User: Which surface of this DUF4352 domain-containing protein from Bacteroidota does the nanobody cover?
Target: MVPAAQGYVKISRDDNKNYAIQIEIKNLAESTRLHPPKAAYVVWMETTDNGTKNLGNLKSSSGFFTSGLTGTLEAVTPFKPKRVFITAEDRSNINYPGTQAVLSTKTF
Starting nanobody, numbered sequentially: EVQLVESGGGQVETGGSLRLSCQASGSNFDKYVMAWFRQRPGKEREFVATINGNGGITTYGSSVKGRFTISRDNAKSTVYLQMNSLKPEDTAVYYCYALRKSKKSWGQGTQVTVSS

Structure prediction before any mutation:
């Protein structure tokens, strides 16, 4: 469990049902400082009809006035997002999420 | 702002292959999500494939998965679409697309024609 992380997911769509997804999460611990330590934060998207998709890793940077990291990701997808969630993982290009959840949205 | 120029389109027979290229101008190419879209005759523009900035994550539209491969060369600021096992329904104008900081950029397109 990664306490104190919080942020937002913005989803925009066009008339052709393509979705742009923007994610920003603040107050992240470095993934190597988790218990157990992890290599990356991976963002996942549950879809209505196409399973769960790896959207990529959060790109981390330090905030100016925060002690934690800010993680960001942008993605484009043809699939309608049902829910977005983030796990901490031992490696990045994986097909299935592990059990160390960081953050999840409600169902859209 | 990034400018995108597609190339590599042309005419090919069913079952053939083509490789499209999209040259990006501007800085920070490795920060962009890149994608290919296409517009078939009489249809709306549709998603084909996307690739994230470091190239590790790709997603394909269901009609092209297994036949098309998106890739990128960040040193050359170029994204590619390898199209194999082409079908007449792949006939379309193919557009390169770039996304960064919620700003979308489109190329002018390249025509692909797959003959029977």
């Amino acid at each position: 469990m990664v306490p104190a992380a919080q942020g937002y997911v913005k989803i925009s769509r066009d008339d052709n049902k393509n979705y742009a997804i923007q994610i920003e999460i603040k107050n992240l611990a470095e993934s190597t400082r988790l218990h157990p330590p992890k290599a990356a934060y991976v963002v996942w998207m549950e879809t209505t009809d196409n399973g769960t998709k790896n959207l990529g890793n959060l790109k981390s940077s330090s905030g100016f006035f925060t002690s934690g990291l800010t993680g960001t990701l942008e993605a484009v997808t043809p699939f309608k997002p049902k829910r977005v969630f983030i796990t901490a993982e031992d490696r990045s290009n994986i097909n299935y999420p592990g059990t160390q959840a960081v953050l999840s949205t409600k169902t859209f | 702002e990034v400018q995108l120029v597609e190339s590599g389109g042309g005419q090919v027979e069913t079952g053939g292959s083509l490789r499209l290229s999209c040259q990006a101008s501007g800085s920070n190419f490795d920060k962009y999500v890149m994608a290919w879209f296409r517009q078939r005759p009489g249809k709306e523009r549709e998603f084909v494939a996307t690739i994230n900035g470091n190239g590790g994550i790709t997603t394909y539209g269901s009609s092209v998965k297994g036949r098309f491969t998106i890739s990128r060369d960040n040193a050359k600021s170029t994204v590619y679409l390898q199209m194999n096992s082409l079908k007449p329904e792949d006939t379309a104008v193919y557009y390169c697309y770039a996304l960064r900081k919620s700003k979308k950029s489109w190329g002018q397109g390249t025509q692909v024609t797959v003959s029977s």

Model: It covers several strands and their adjoining loops. Nanobody CDR3 meets target Gln22, Glu74 and Val76, CDR1 also reaches target Glu74, and CDR2 lies against target Asn54 and Phe79. Framework Phe37 and Phe47 rest on target Asn18 and Pro78. All structures and outcomes here are computed predictions, and real binding may differ.

User: The starting nanobody is our working design. How does p.Thr50Asn+p.Ile57Leu+p.Leu99Asn affect the bound state?

Model: It is predicted to be strongly destabilised. Nanobody Ile57 originally rests on target Asn54, while Thr50 and Leu99 graze target Val76. The mutant has no reliable placement. Polar amides may suit that valine poorly, but no mutation is tested alone.

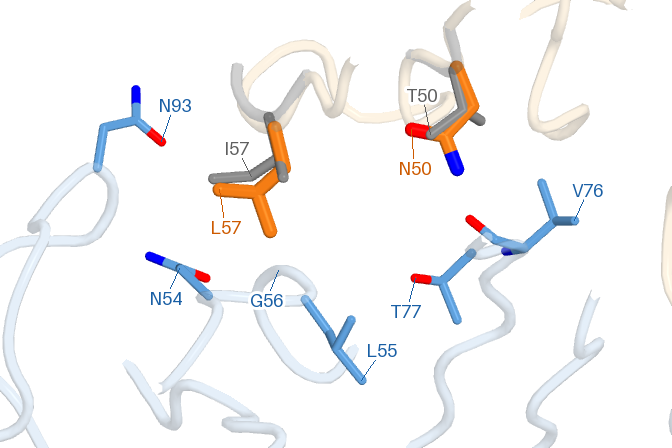
p.Ile57Leu and p.Thr50Asn overlaid on the earlier pose near target Asn54 and Val76, with old side chains gray, new ones orange and target residues blue. In every panel, a dashed line is a polar contact in that particular model; the text counts only contacts that most of the models share.

User: Is p.Val33Tyr+p.Asn52Ile+p.Gly56Asn expected to enhance or reduce affinity?

Model: It is expected to reduce it sharply. In the working design, Val33 sits against target Glu74, and Asn52 and Gly56 brush target Gly56 and Asn93, respectively. No convincing complex emerges, perhaps because the bulkier side chains crowd the interface.

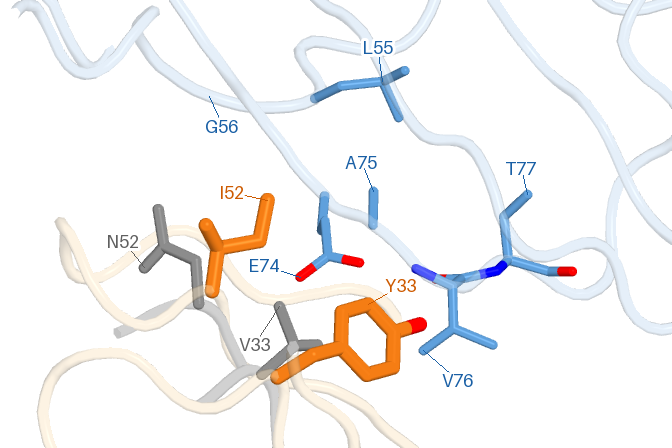
p.Val33Tyr and p.Asn52Ile overlaid on the earlier pose near target Gly56 and Glu74.

User: Should p.Thr59Val+p.Tyr97Gly+p.Lys104Tyr be considered a gain-of-binding mutant?

Model: No, a large loss is predicted, with no dependable pose. Nanobody Thr59 starts against target Phe79, Tyr97 against target Val76, and Lys104 near target Ala20. Glycine removes an entire ring from the interface, one plausible cause among these mutations.

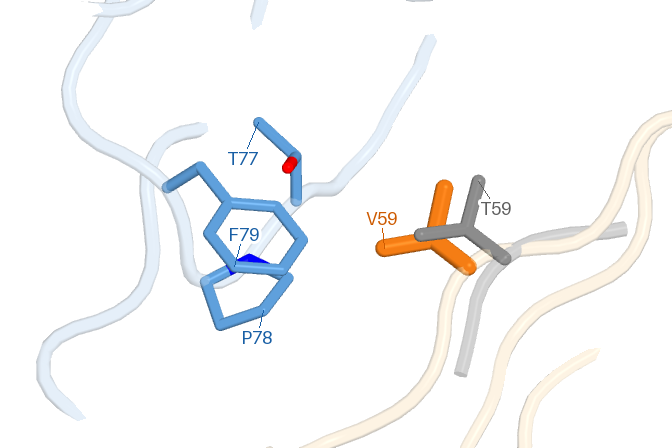
p.Thr59Val beside target Pro78 and Phe79.

User: What does p.Gly56Arg+p.Ile57Pro+p.Ser102Thr do to the bound state?

Model: The model destabilises it severely and cannot settle on a pose. Nanobody Gly56 and Ile57 normally adjoin target Asn93 and Asn54, and Ser102 hydrogen-bonds to target Gln22 and Glu74. Proline could distort CDR2, though the other mutations may contribute.

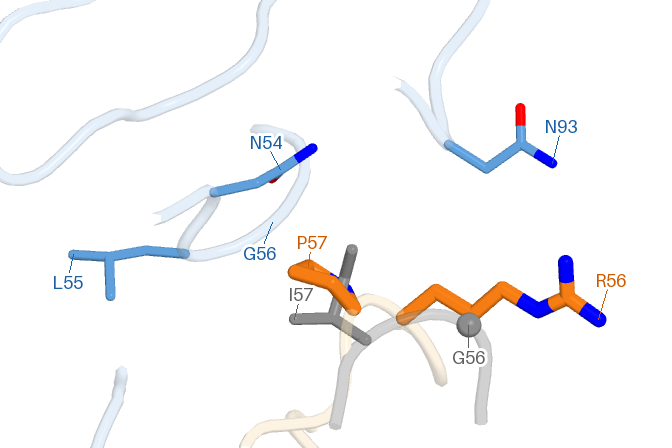
p.Ile57Pro and p.Gly56Arg beside target Asn54 and Asn93.

User: Would p.Gly56Ser raise or lower affinity?

Model: It is expected to do neither. Serine skims target Asn93 as glycine does, and nanobody Ile57 picks up target Leu55 without evident benefit. The working design keeps glycine.

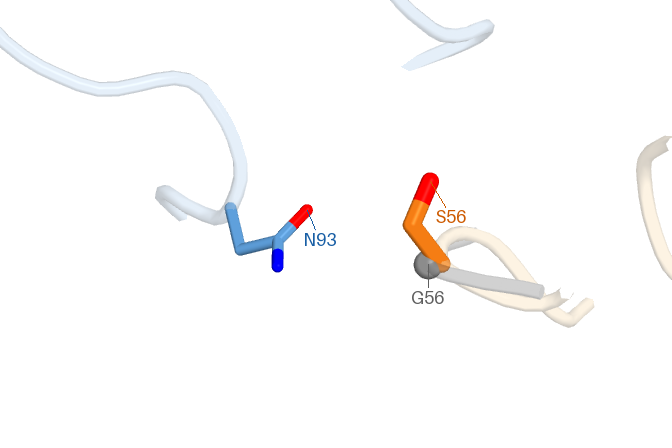
p.Gly56Ser beside target Asn93.

User: Does p.Lys104Ile gain binding?

Model: No, it is predicted to lose binding, and its placement becomes uncertain. Nanobody Lys104 only grazes target Ala20, too light a contact to explain the loss.

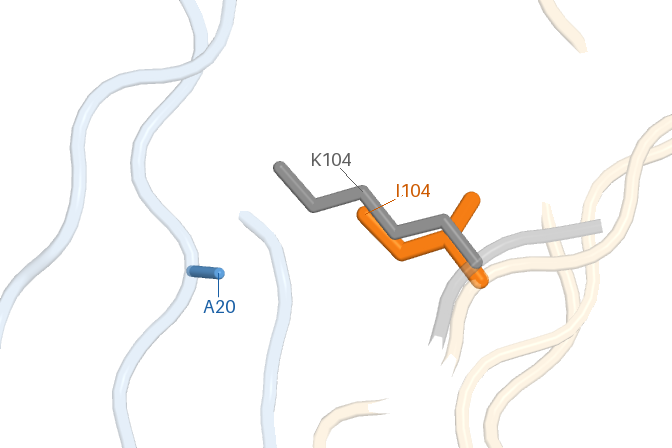
p.Lys104Ile beside target Ala20.

User: How would you characterise the bound state with p.Gly56Gln?

Model: It is essentially unaltered in the prediction. Glutamine reaches target Ser92 as well as Asn93, but only faintly. This nanobody position seems to tolerate a polar side chain without profiting, so glycine stays.

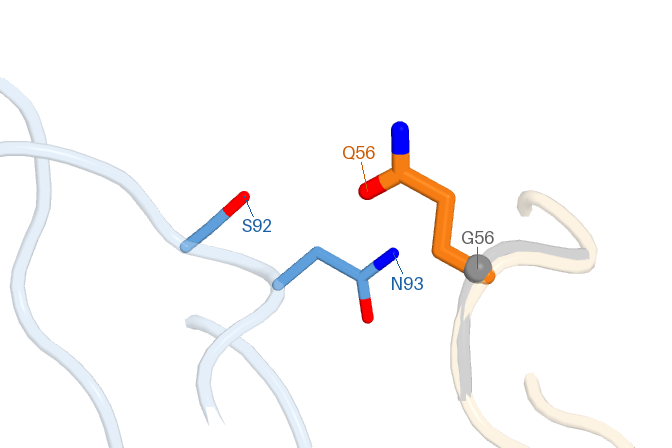
p.Gly56Gln beside target Ser92 and Asn93.

User: Is p.Ser102Met affinity-enhancing or affinity-reducing?

Model: It is expected to be strongly enhancing, and this mutant becomes the working design. Serine's hydrogen bond to target Gln22 goes, but methionine lies across target Lys10, Ser12, Ala20 and Gln22 and keeps the backbone hydrogen bond to target Glu74. Nanobody Val33 and Leu99 also settle onto target Val76 and Ala20, respectively. A long, flexible, nonpolar side chain probably covers surface that serine cannot reach, including the carbon portions of polar residues.

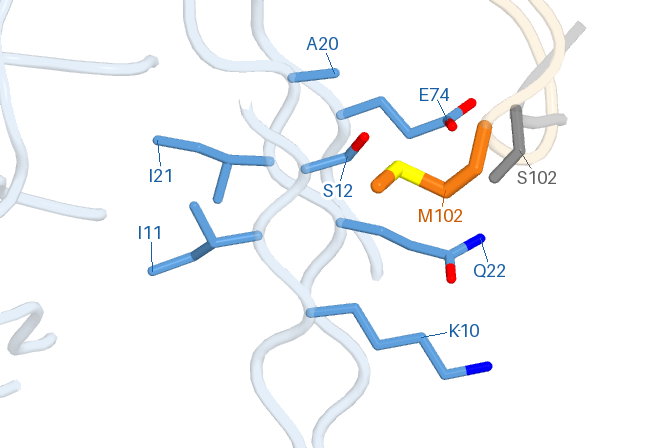
p.Ser102Met among target Lys10, Ser12, Ala20, Gln22 and Glu74.

User: Is p.Met102Ile a gain-of-binding mutant?

Model: No, predicted binding falls steeply. Methionine's spread from target Lys10 to Gln22 gives way to an unresolved pose. Isoleucine is also hydrophobic, but it is shorter and branches next to the backbone, suggesting that shape matters here.

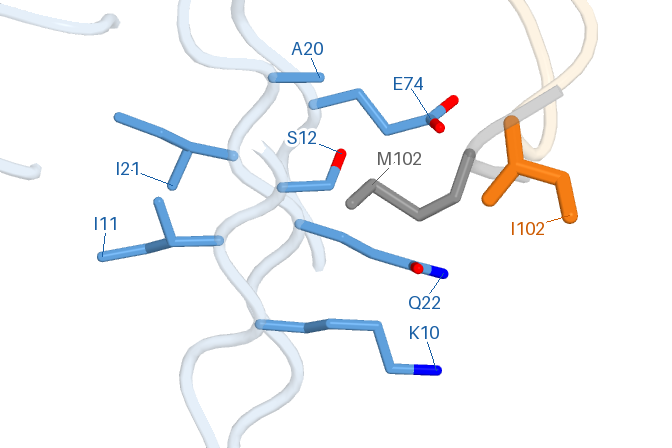
p.Met102Ile among target Lys10, Ser12, Ala20 and Gln22.

User: What is the impact of p.Met102Leu on the bound state?

Model: It is modelled as destabilised. Leucine retains target Lys10, Ala20, Gln22 and the backbone bond to Glu74, but misses Ser12. Nanobody Val33 also loses target Val76. Either loss might contribute.

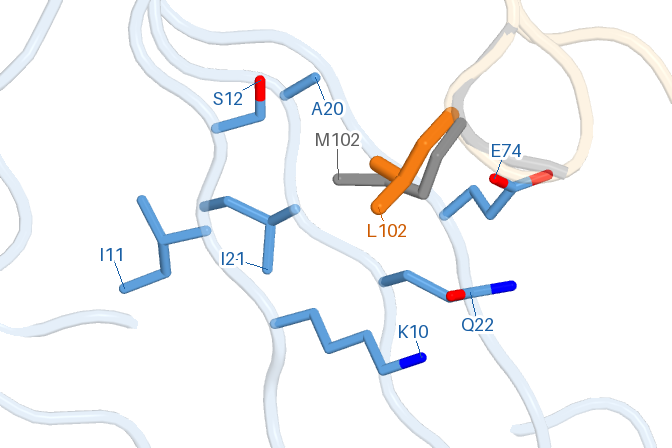
p.Met102Leu among target Lys10, Ser12, Ala20 and Gln22.

User: Which way does p.Ile57Val+p.Tyr97Phe+p.Met102Phe move affinity?

Model: It is expected to reduce it. Nanobody Val57 preserves isoleucine's contacts, now with target Leu55 and Gly56, but Phe97 loosens from target Val76. Nanobody Phe102 covers methionine's patch without the backbone bond to target Glu74, so coverage alone may be insufficient.

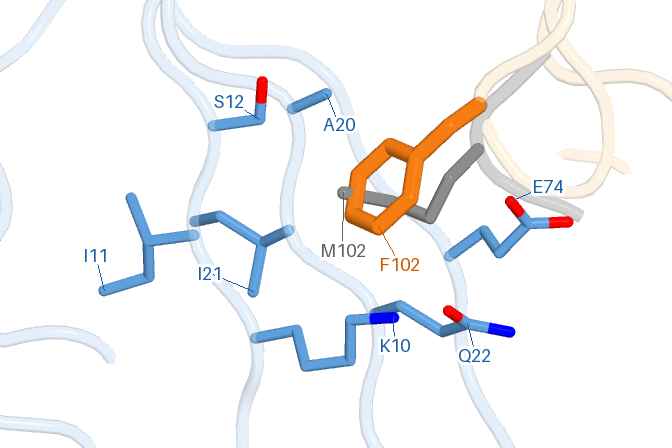
p.Met102Phe among target Lys10, Ser12, Gln22 and Glu74.

User: Should p.Asn54Tyr+p.Gly55Asp+p.Lys101Asn count as gaining binding?

Model: Yes, a gain is predicted, making this the working design. Nanobody positions 54 and 55 previously lack stable contacts. Now Tyr54 leans on target Leu58 and Lys59, and Asp55 hydrogen-bonds to the backbone of target Asn57. Nanobody Asn101 keeps lysine's backbone bond to target Glu74. Elsewhere, nanobody Asn52 bonds to the backbone of target Leu55, while Ile57 and Leu99 gain target Asn93 and Glu74. The broader CDR2 grip probably helps, though no single mutation can be credited.

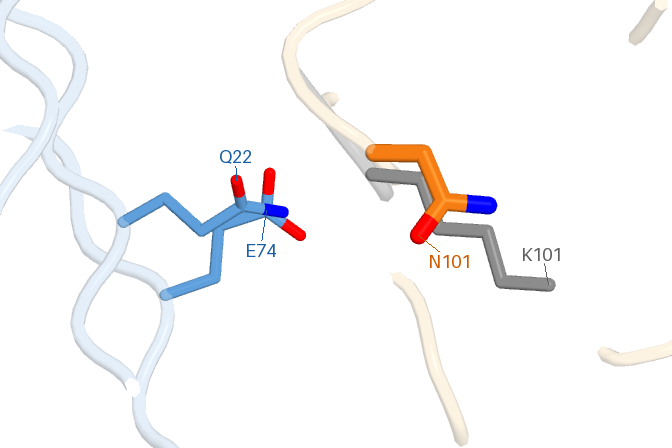
p.Lys101Asn beside target Gln22 and Glu74.

User: How does the bound state respond to p.Tyr97Trp+p.Leu99Arg+p.Met102Gln?

Model: It is predicted to be destabilised, and the nanobody docks differently. The original residues cover target Val76 and the patch around Ala20. Instead, nanobody Trp97 and Arg99 meet target Phe64, Arg99 bonds to the backbone of target Gly63, Phe64 and Thr66, and Gln102 skims target Ser67 and Gly68. These contacts apparently fail to replace the old ones.

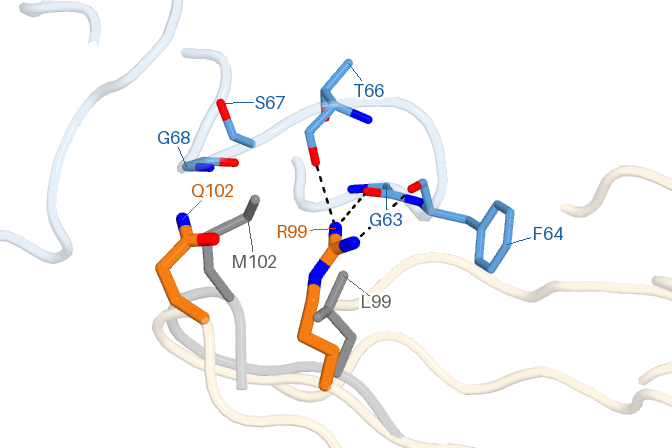
p.Met102Gln and p.Leu99Arg near target Phe64, Thr66 and Ser67, with the old binder overlaid on the new pose.

User: Would p.Thr50Pro enhance or reduce affinity?

Model: A reduction is expected. Proline grazes target Val76 like threonine, and nanobody Met102 gains target Ile11. However, nanobody Val33, Asn52 and Ile57 lose their links to target Val76, Leu55 and Asn93, respectively. Proline's constrained backbone may displace its neighbours.

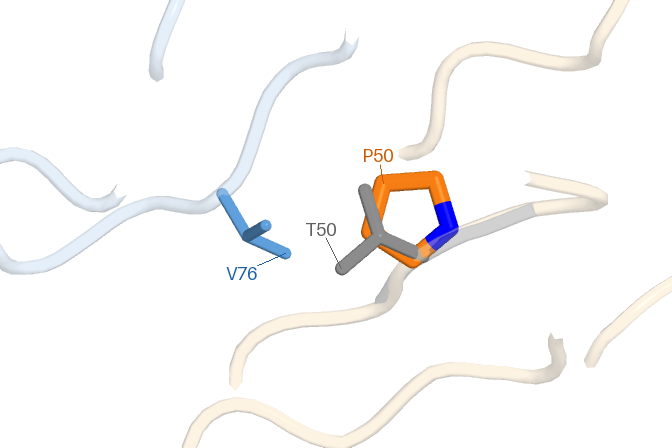
p.Thr50Pro beside target Val76.

User: Does p.Thr50Ser qualify as gain-of-binding?

Model: Yes, it gains predicted binding and becomes the working design. Serine turns threonine's glancing touch into a hydrogen bond with the backbone of target Val76. Nanobody Phe47 gains contact with that valine as Val33 loses it. Dropping threonine's methyl group may let the hydroxyl orient better.

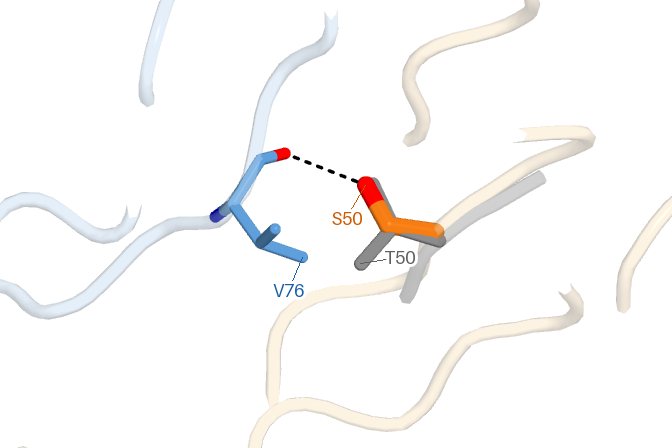
p.Thr50Ser beside target Val76.

User: On this background, how does p.Met102Leu affect the bound state?

Model: It is about unaltered in the model, and methionine stays. Leucine again misses target Ser12 while keeping the other contacts, so that loss is not always costly. The revised CDR2 may compensate, and the contact between nanobody Val33 and target Val76 is already absent.

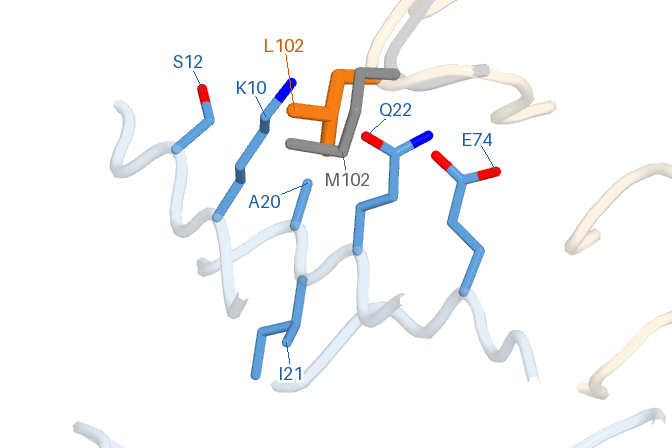
p.Met102Leu among target Lys10, Ser12, Ala20 and Gln22.

User: What is expected of affinity with p.Val33Phe+p.Tyr54His+p.Leu99Gln?

Model: A large reduction is expected, with no trustworthy pose. The mutations replace nanobody Val33 on target Glu74, Tyr54 on target Leu58 and Lys59, and Leu99 on target Ala20. Crowding or lost nonpolar contact could be responsible.

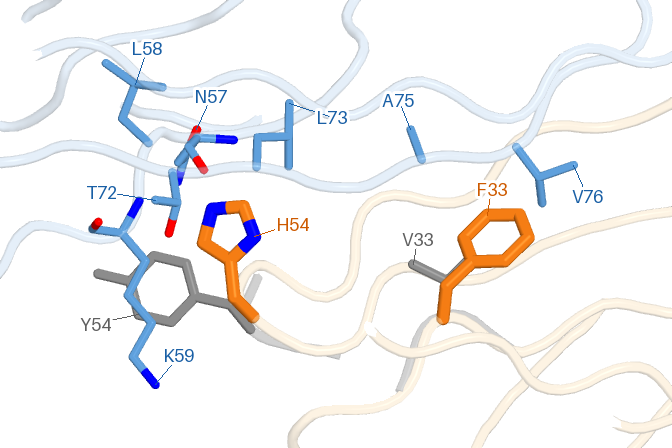
p.Tyr54His and p.Val33Phe overlaid on the earlier pose near target Leu58, Lys59 and Ala75.

User: Is binding gained with p.Ala35Pro+p.Asn52Val+p.Ile57Pro?

Model: No, a heavy loss is predicted. Nanobody Pro35 presses closer to target Val76, and Val33 and Thr59 add contacts, but Val52 touches target Leu55 without asparagine's hydrogen bond. Nanobody Pro57 trades target Asn93 for Asn54 and Leu55. Nanobody Tyr54 loses target Leu58 and Lys59, and Asp55 its bond to target Asn57. The extra packing seemingly cannot offset a disrupted CDR2.

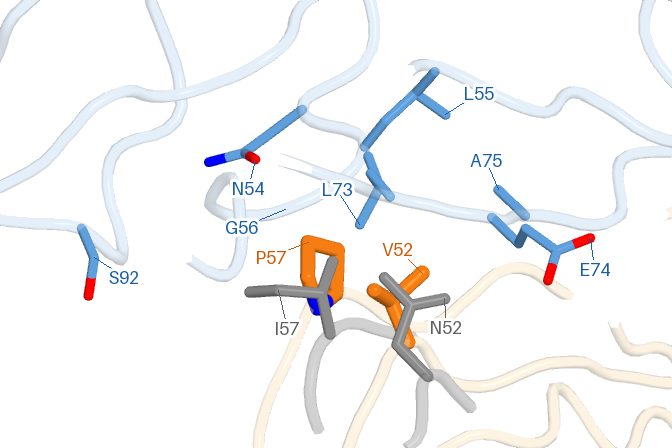
p.Ile57Pro and p.Asn52Val beside target Asn54, Leu55 and Gly56.

User: How would you describe the bound state with p.Val33Trp+p.Ile57Gln+p.Met102Asn?

Model: It is predicted to be greatly destabilised, without a credible placement. Nanobody Val33 on target Glu74 becomes much bulkier, while Ile57 on target Gly56 and Asn93 and Met102 around target Ala20 turn polar. Their effects cannot be separated.

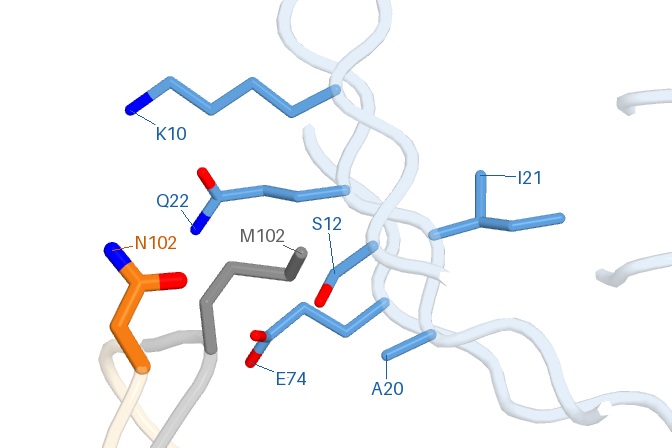
p.Met102Asn overlaid on the earlier pose near target Lys10, Ala20 and Gln22.

User: Which design is best overall?

Model: The one carrying p.Thr50Ser+p.Asn54Tyr+p.Gly55Asp+p.Lys101Asn+p.Ser102Met. Its predicted binding far exceeds the starting nanobody's, and its interface is confidently modelled.
Final nanobody: EVQLVESGGGQVETGGSLRLSCQASGSNFDKYVMAWFRQRPGKEREFVASINGYDGITTYGSSVKGRFTISRDNAKSTVYLQMNSLKPEDTAVYYCYALRNMKKSWGQGTQVTVSS

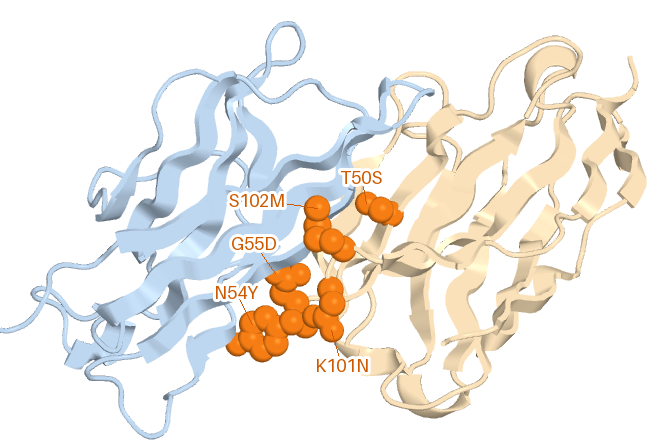
The final complex, with the target pale blue, the nanobody pale orange and side chains that differ from the start as orange spheres.

User: What does this target want from a binder?

Model: The predictions favor a long, flexible, nonpolar side chain at nanobody position 102, spanning target Lys10, Ser12, Ala20 and Gln22 while its backbone bonds to target Glu74. Methionine does best, and leucine matches it only in the later background.

They also favor hydrogen bonds to the target's backbone: nanobody Ser50 to Val76, Asn52 to Leu55, and Asp55 to Asn57. Around these, nanobody Tyr54 covers target Leu58 and Lys59, Phe47 and Tyr97 cover target Val76, and Leu99 covers target Ala20.

They disfavor isoleucine at nanobody positions 102 and 104 and proline at 50. Aromatics at 33, proline at 57 and polar residues at 99 also look best avoided, although that evidence comes only from combined mutations.